# Mutational analysis of a minibinder designed against a RelE toxin

The target was the addiction module toxin RelE from an unclassified Candidatus Peregrinibacteria bacterium. The site comprised its N-terminal strand, the helices that follow, and the C-terminal helix.

Target sequence: MQILFSGHFLSQINKLEKKFKSVKRDILDCLRVFNVESAVHIGKGIYKIRISSSDMNKGKSGAFRSYVYVKLAKQILVPLCIYLKSERESISIGEITYFAKKAKEEFLDYL

Starting sequence of the 73-residue binder: MKIRVVNPKFYEYFDRAAKVVDDLVDKYGLDVRLKIDPDDPDGEFELEMIPKRELSEEEKEELRKIFRERVLQ

All structures and binding changes described here were computed rather than measured. Each round introduced mutations into the parent sequence, meaning the best binder up to that point.

## Round 1

Tryptophan in place of Phe14, glutamate in place of Asp15 and serine in place of Ala18 ranked lower. No reliable complex was modelled. In the binder's first helix, Phe14 had nestled among target Phe5, Leu10, Ile13, Lys24 and Leu28, a pocket that may be too small for tryptophan.

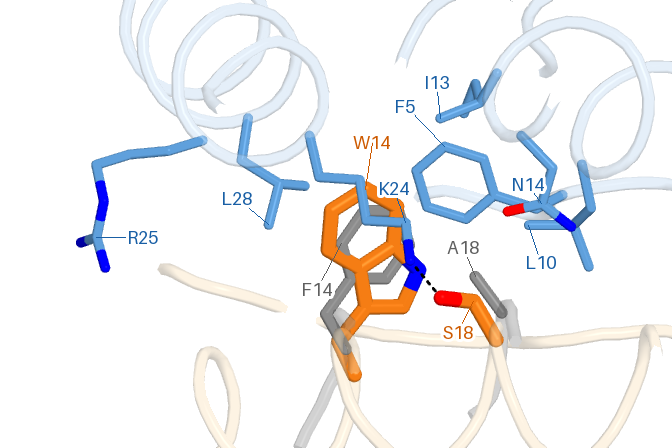
Tryptophan in place of Phe14 and serine in place of Ala18 near target Phe5, Asn14 and Lys24, with old side chains gray, new ones orange and target residues blue. Dashes in these pictures mark polar contacts in a single prediction; the description keeps to bonds found in a majority of the models.

## Round 2

Tryptophan in place of Tyr11, aspartate in place of Lys19 and glutamate in place of Ile36 were predicted to be severely damaging. The binder's placement became uncertain. Its Tyr11 had hydrogen-bonded to target Asp29 and Arg32, while Ile36 had rested against target Ile3 and Phe5, where burying a charge would probably be costly.

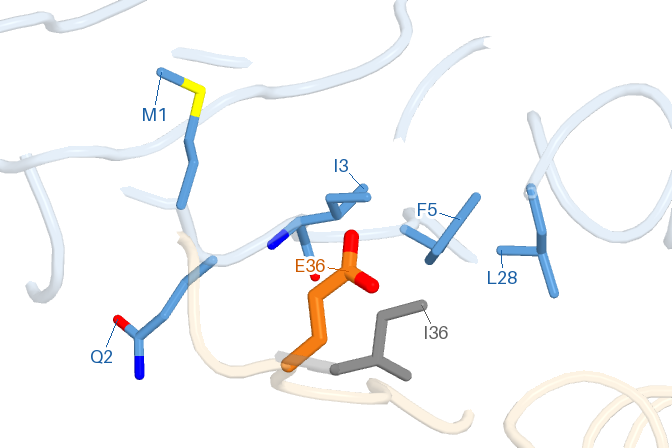
Glutamate in place of Ile36, overlaid on the earlier pose, near target Ile3 and Phe5.

## Round 3

Glutamate in place of Asp15, arginine in place of Lys35 and serine in place of Phe45 were predicted to strengthen binding greatly. Binder Arg35 kept lysine's packing against target Leu4 and Tyr110 and added hydrogen bonds to Gln2 and Tyr110, plausibly through its broad guanidinium group. The salt bridge from binder position 15 moved from target Lys24 to Arg25, while position 45 had no persistent target contact. No mutation could be credited alone, and all three entered the parent sequence.

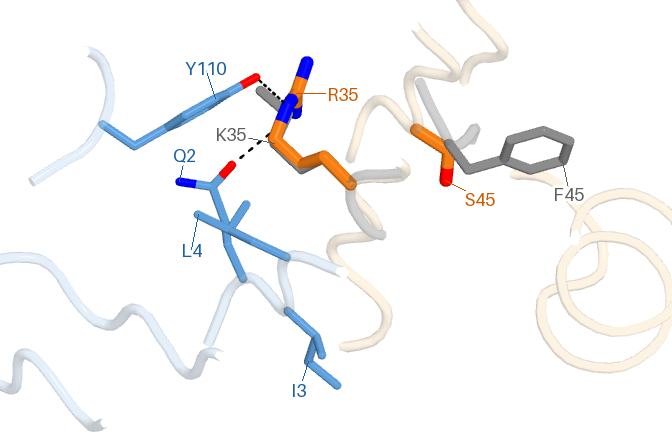
Arginine in place of Lys35 and serine in place of Phe45, with target Gln2, Leu4 and Tyr110.

## Round 4

With aspartate in place of Lys19 and valine in place of Leu30, the design ranked higher, and both were carried forward. Lysine had only grazed the target, whereas aspartate formed a salt bridge with target Lys24, which may have outweighed repulsion from target Glu17. Binder position 30 stayed off the interface. Elsewhere, binder Phe14 and Asp22 regained contacts with target Leu10 and Ser11, respectively, that had lapsed in round 3.

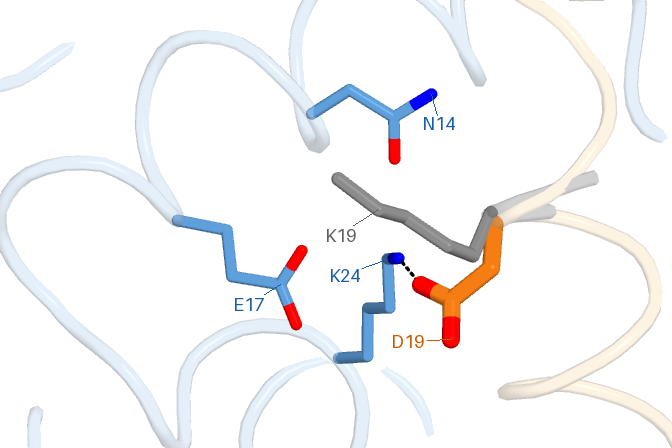
Aspartate in place of Lys19 near target Asn14, Glu17 and Lys24.

## Round 5

Glutamine in place of Tyr11, isoleucine in place of Asp37 and arginine in place of Lys65 had a negative predicted effect. Glutamine still touched target Arg25 and Leu28 but lost Asp29 and Arg32, suggesting that tyrosine's reach mattered. Isoleucine only skimmed target Gln2, and binder position 65 lay outside the interface.

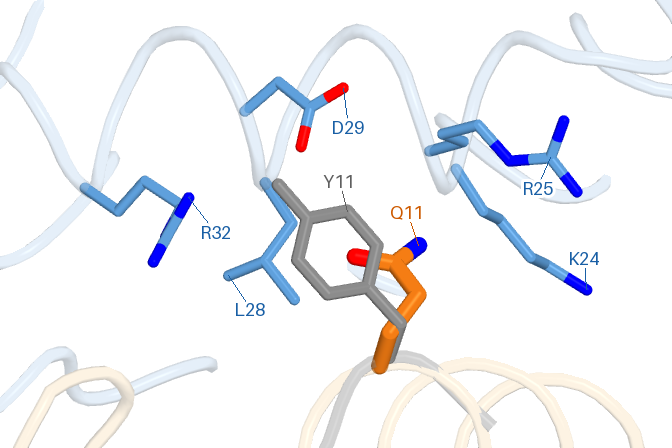
Glutamine in place of Tyr11 near target Arg25, Leu28, Asp29 and Arg32.

## Round 6

Glycine in place of Glu15 with leucine in place of Glu46 was far inferior by the score. Glycine exchanged packing against target Lys24 for a backbone hydrogen bond and may have destabilized the helix. Leucine could not keep glutamate's hydrogen bond to target Tyr110.

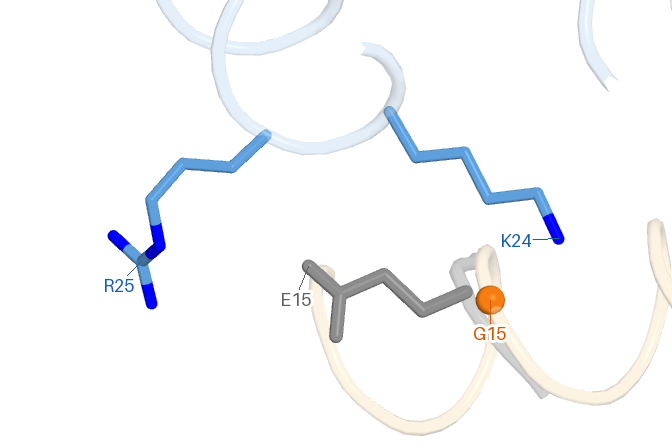
Glycine in place of Glu15 near target Lys24 and Arg25.

## Round 7

Tryptophan in place of Tyr11, asparagine in place of Arg33 and leucine in place of Arg35 ranked much lower. Each retained some packing but shed polar contacts, a likely cause. The hydrogen bonds these positions had made to target Asp29, Gln2, Tyr110 and the Glu106 backbone disappeared, as did binder Arg33's salt bridge to target Asp109.

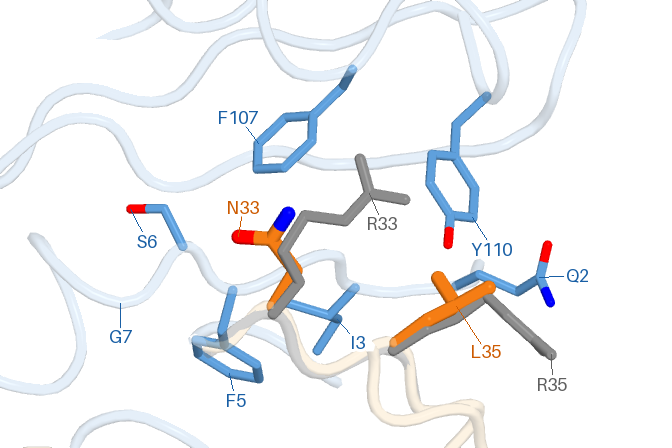
Asparagine in place of Arg33 and leucine in place of Arg35 near target Gln2, Phe107 and Tyr110.

## Round 8

Serine in place of Ala18 and methionine in place of Arg33 were predicted to weaken binding. Serine added a hydrogen bond to target Lys24. Methionine lay against target Phe107 and Tyr110 but engaged neither Glu106 nor Asp109, suggesting that this acidic patch preferred arginine's charge and hydrogen-bond donors.

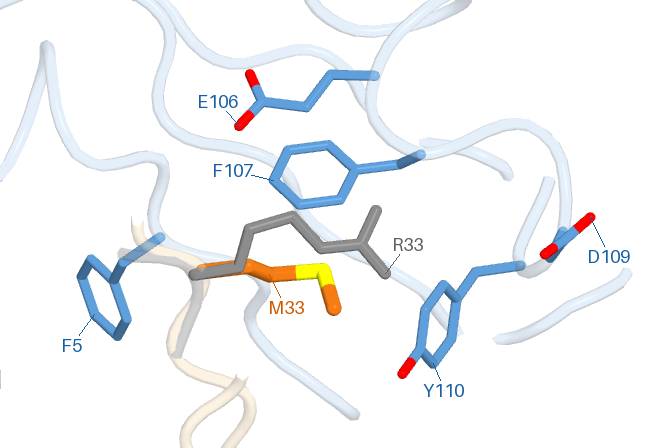
Methionine in place of Arg33 near target Glu106, Phe107, Asp109 and Tyr110.

## Round 9

For leucine in place of Val21, lysine in place of Arg33 and asparagine in place of Glu46, the predicted effect was strongly negative. The original residues had touched target Leu10, the patch around Asp109, and Tyr110, respectively. Lysine preserved the charge, but without a dependable pose the cause remained unresolved.

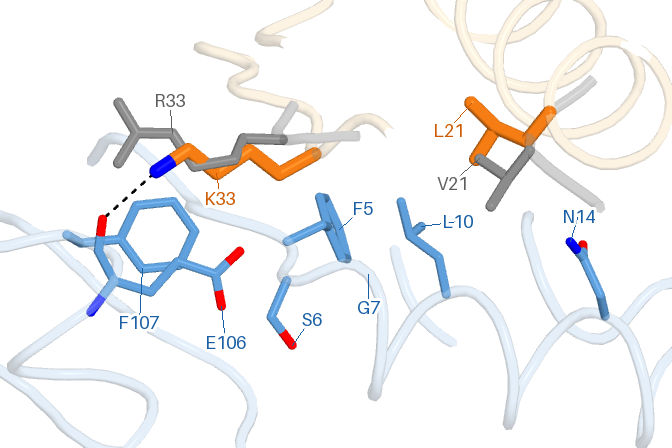
Lysine in place of Arg33 and leucine in place of Val21, with target Leu10, Glu106 and Phe107.

## Round 10

Methionine in place of Phe14, tyrosine in place of Arg33 and phenylalanine in place of Leu34 ranked far lower. The binder could not be placed with confidence. Its Phe14 and Leu34 had both pressed against target Phe5, so reshaping them may have spoiled the hydrophobic fit, while tyrosine removed the charge facing target Asp109.

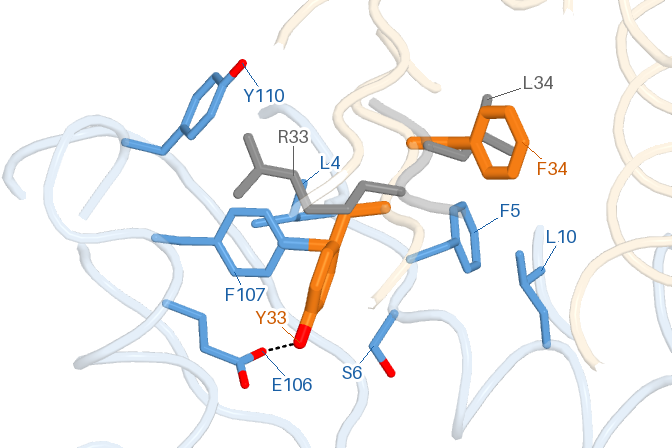
Tyrosine in place of Arg33 and phenylalanine in place of Leu34 near target Phe5 and Phe107.

## Round 11

Methionine in place of Arg33 with proline in place of Leu34 was predicted to be highly damaging. No convincing complex emerged. Binder Leu34 had paired with the backbone of target Phe5. Proline lacks an amide hydrogen and probably disrupted this pairing, compounding the loss of arginine.

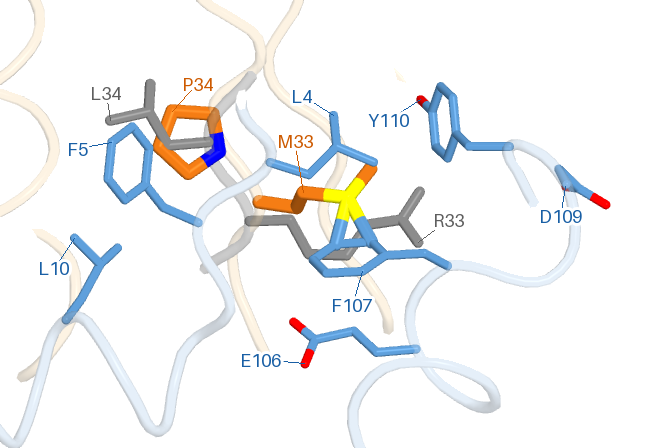
Methionine in place of Arg33 and proline in place of Leu34 near target Phe5, Phe107 and Asp109.

## Round 12

A variant with leucine in place of Phe14 and glutamine in place of Arg35 was markedly inferior by the score. Its pose was uncertain. Leucine may have underfilled the pocket beside target Phe5, and glutamine may have been too short to span target Gln2 and Tyr110.

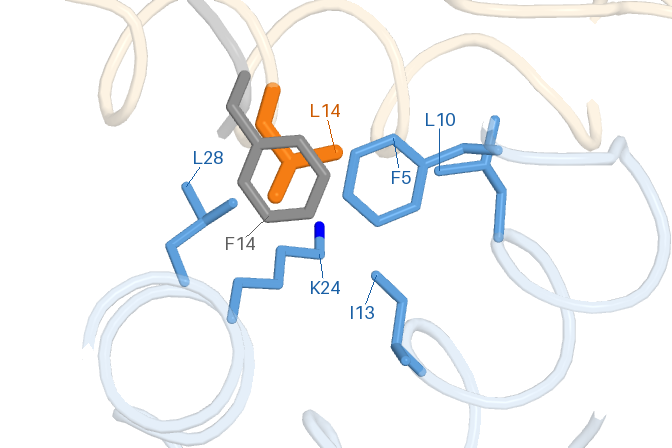
Leucine in place of Phe14 near target Phe5, Leu10, Ile13 and Leu28.

## Round 13

Tyrosine in place of both Phe14 and Arg35 was predicted to weaken binding substantially. Binder Tyr14 hydrogen-bonded to the backbone of target Lys24 but lost Leu10, perhaps because the hydroxyl shifted the ring. Binder Tyr35 kept the packing against target Leu4 and Tyr110 without arginine's hydrogen bonds.

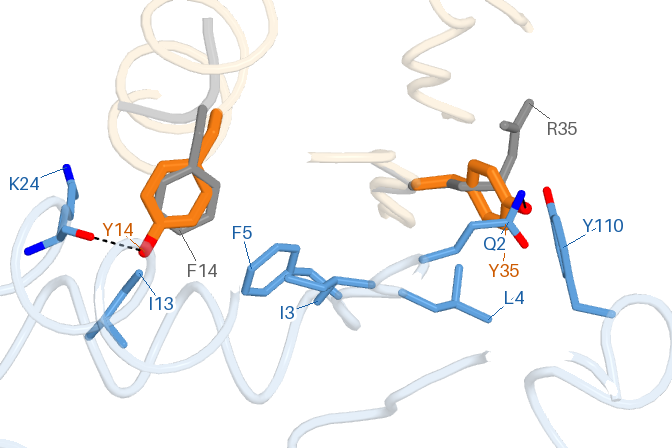
Tyrosine in place of Phe14 and Arg35, with target Leu4, Phe5, Lys24 and Tyr110.

## Round 14

Phenylalanine in place of Tyr11 and glutamine in place of Leu34 had a large negative predicted effect. No trustworthy pose was obtained. Removing the hydroxyl facing target Asp29 and setting a polar amide against target Phe5 could each have contributed.

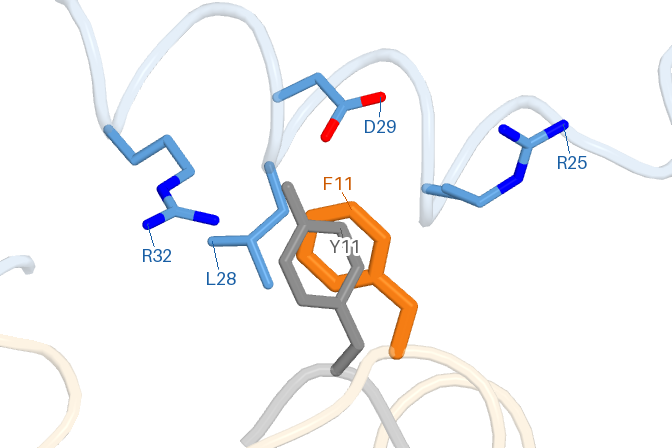
Phenylalanine in place of Tyr11, overlaid on the earlier pose, near target Leu28, Asp29 and Arg32.

## Round 15

With glutamate in place of Ala18, methionine in place of Leu34 and aspartate in place of Ile36, the design ranked far lower. Its binding mode was unresolved. Glutamate may have crowded target Asn14 and Lys24, while aspartate probably suited target Phe5 and Leu28 less well than the nonpolar isoleucine had.

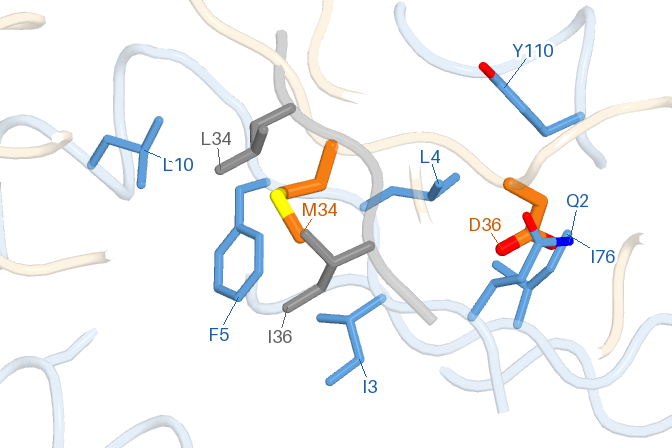
Aspartate in place of Ile36 and methionine in place of Leu34, overlaid on the earlier pose, near target Ile3 and Phe5.

## Round 16

Glutamate in place of Asp19 and valine in place of Arg35 were predicted to be very damaging. Despite its unchanged charge, glutamate lost the salt bridge to target Lys24. Valine retained packing but no hydrogen bonds to target Gln2 or Tyr110, and binder Tyr11 disengaged from target Asp29. A new hydrogen bond from binder Glu48 to target Tyr110 apparently did not compensate.

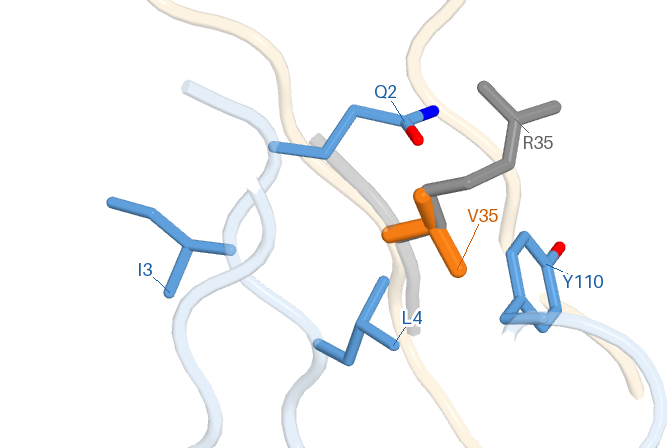
Valine in place of Arg35 near target Gln2, Leu4 and Tyr110.

## Round 17

Proline in place of Val32 with aspartate in place of Ile36 was greatly inferior by the score. The original residues had made backbone hydrogen bonds to target Gly7 and Ile3. The binder adopted a different pose, with proline meeting target Ile93 and aspartate forming salt bridges to target Lys48 and Arg65, probably because the original strand pairing had become unfavorable.

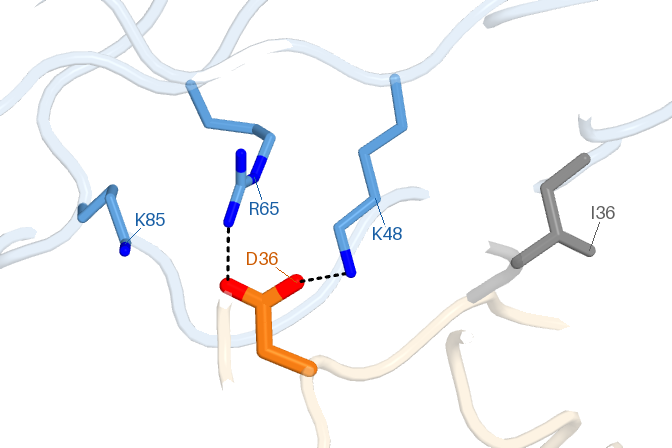
Aspartate in place of Ile36 near target Lys48, Arg65 and Lys85, with the old binder overlaid on the new pose.

## Final design and target preferences

The best design came from round 4 and ranked far higher than the start. It carried glutamate in place of Asp15, aspartate in place of Lys19, valine in place of Leu30, arginine in place of Lys35 and serine in place of Phe45.

Final sequence: MKIRVVNPKFYEYFERAADVVDDLVDKYGVDVRLRIDPDDPDGESELEMIPKRELSEEEKEELRKIFRERVLQ

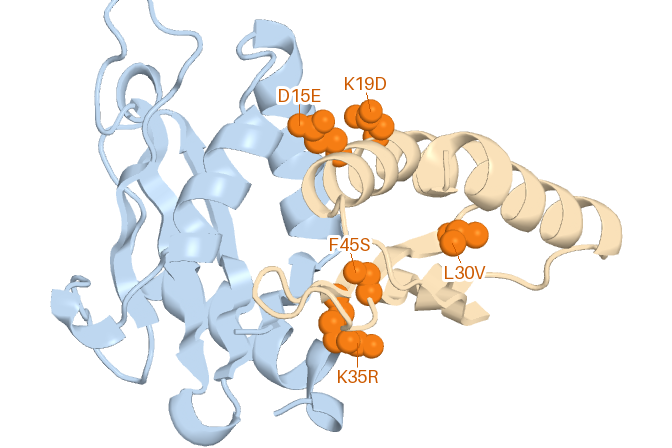
The final complex, with the target pale blue, the binder pale orange and side chains differing from the start as orange spheres.

Because mutations always came in combination, preferences at single positions remained inferences. The predictions favored a binder strand, from Val32 to Ile36, paired with the target's N-terminal strand. On one face, nonpolar Leu34 and Ile36 joined the binder's Phe14 around target Phe5. On the other, binder Arg33 reached target Glu106 and Asp109, and binder Arg35 linked target Gln2 and Tyr110, the latter also held by binder Glu46. Along the binder helix, the predictions favored tyrosine at position 11 for target Asp29, phenylalanine at 14, a small alanine at 18, and glutamate at 15 and aspartate at 19 beside target Lys24. They disfavored variants with proline in the pairing strand, polar or charged residues at binder positions 34 and 36, glycine at 15, or any tested replacement of Tyr11, Phe14, Arg33 or Arg35.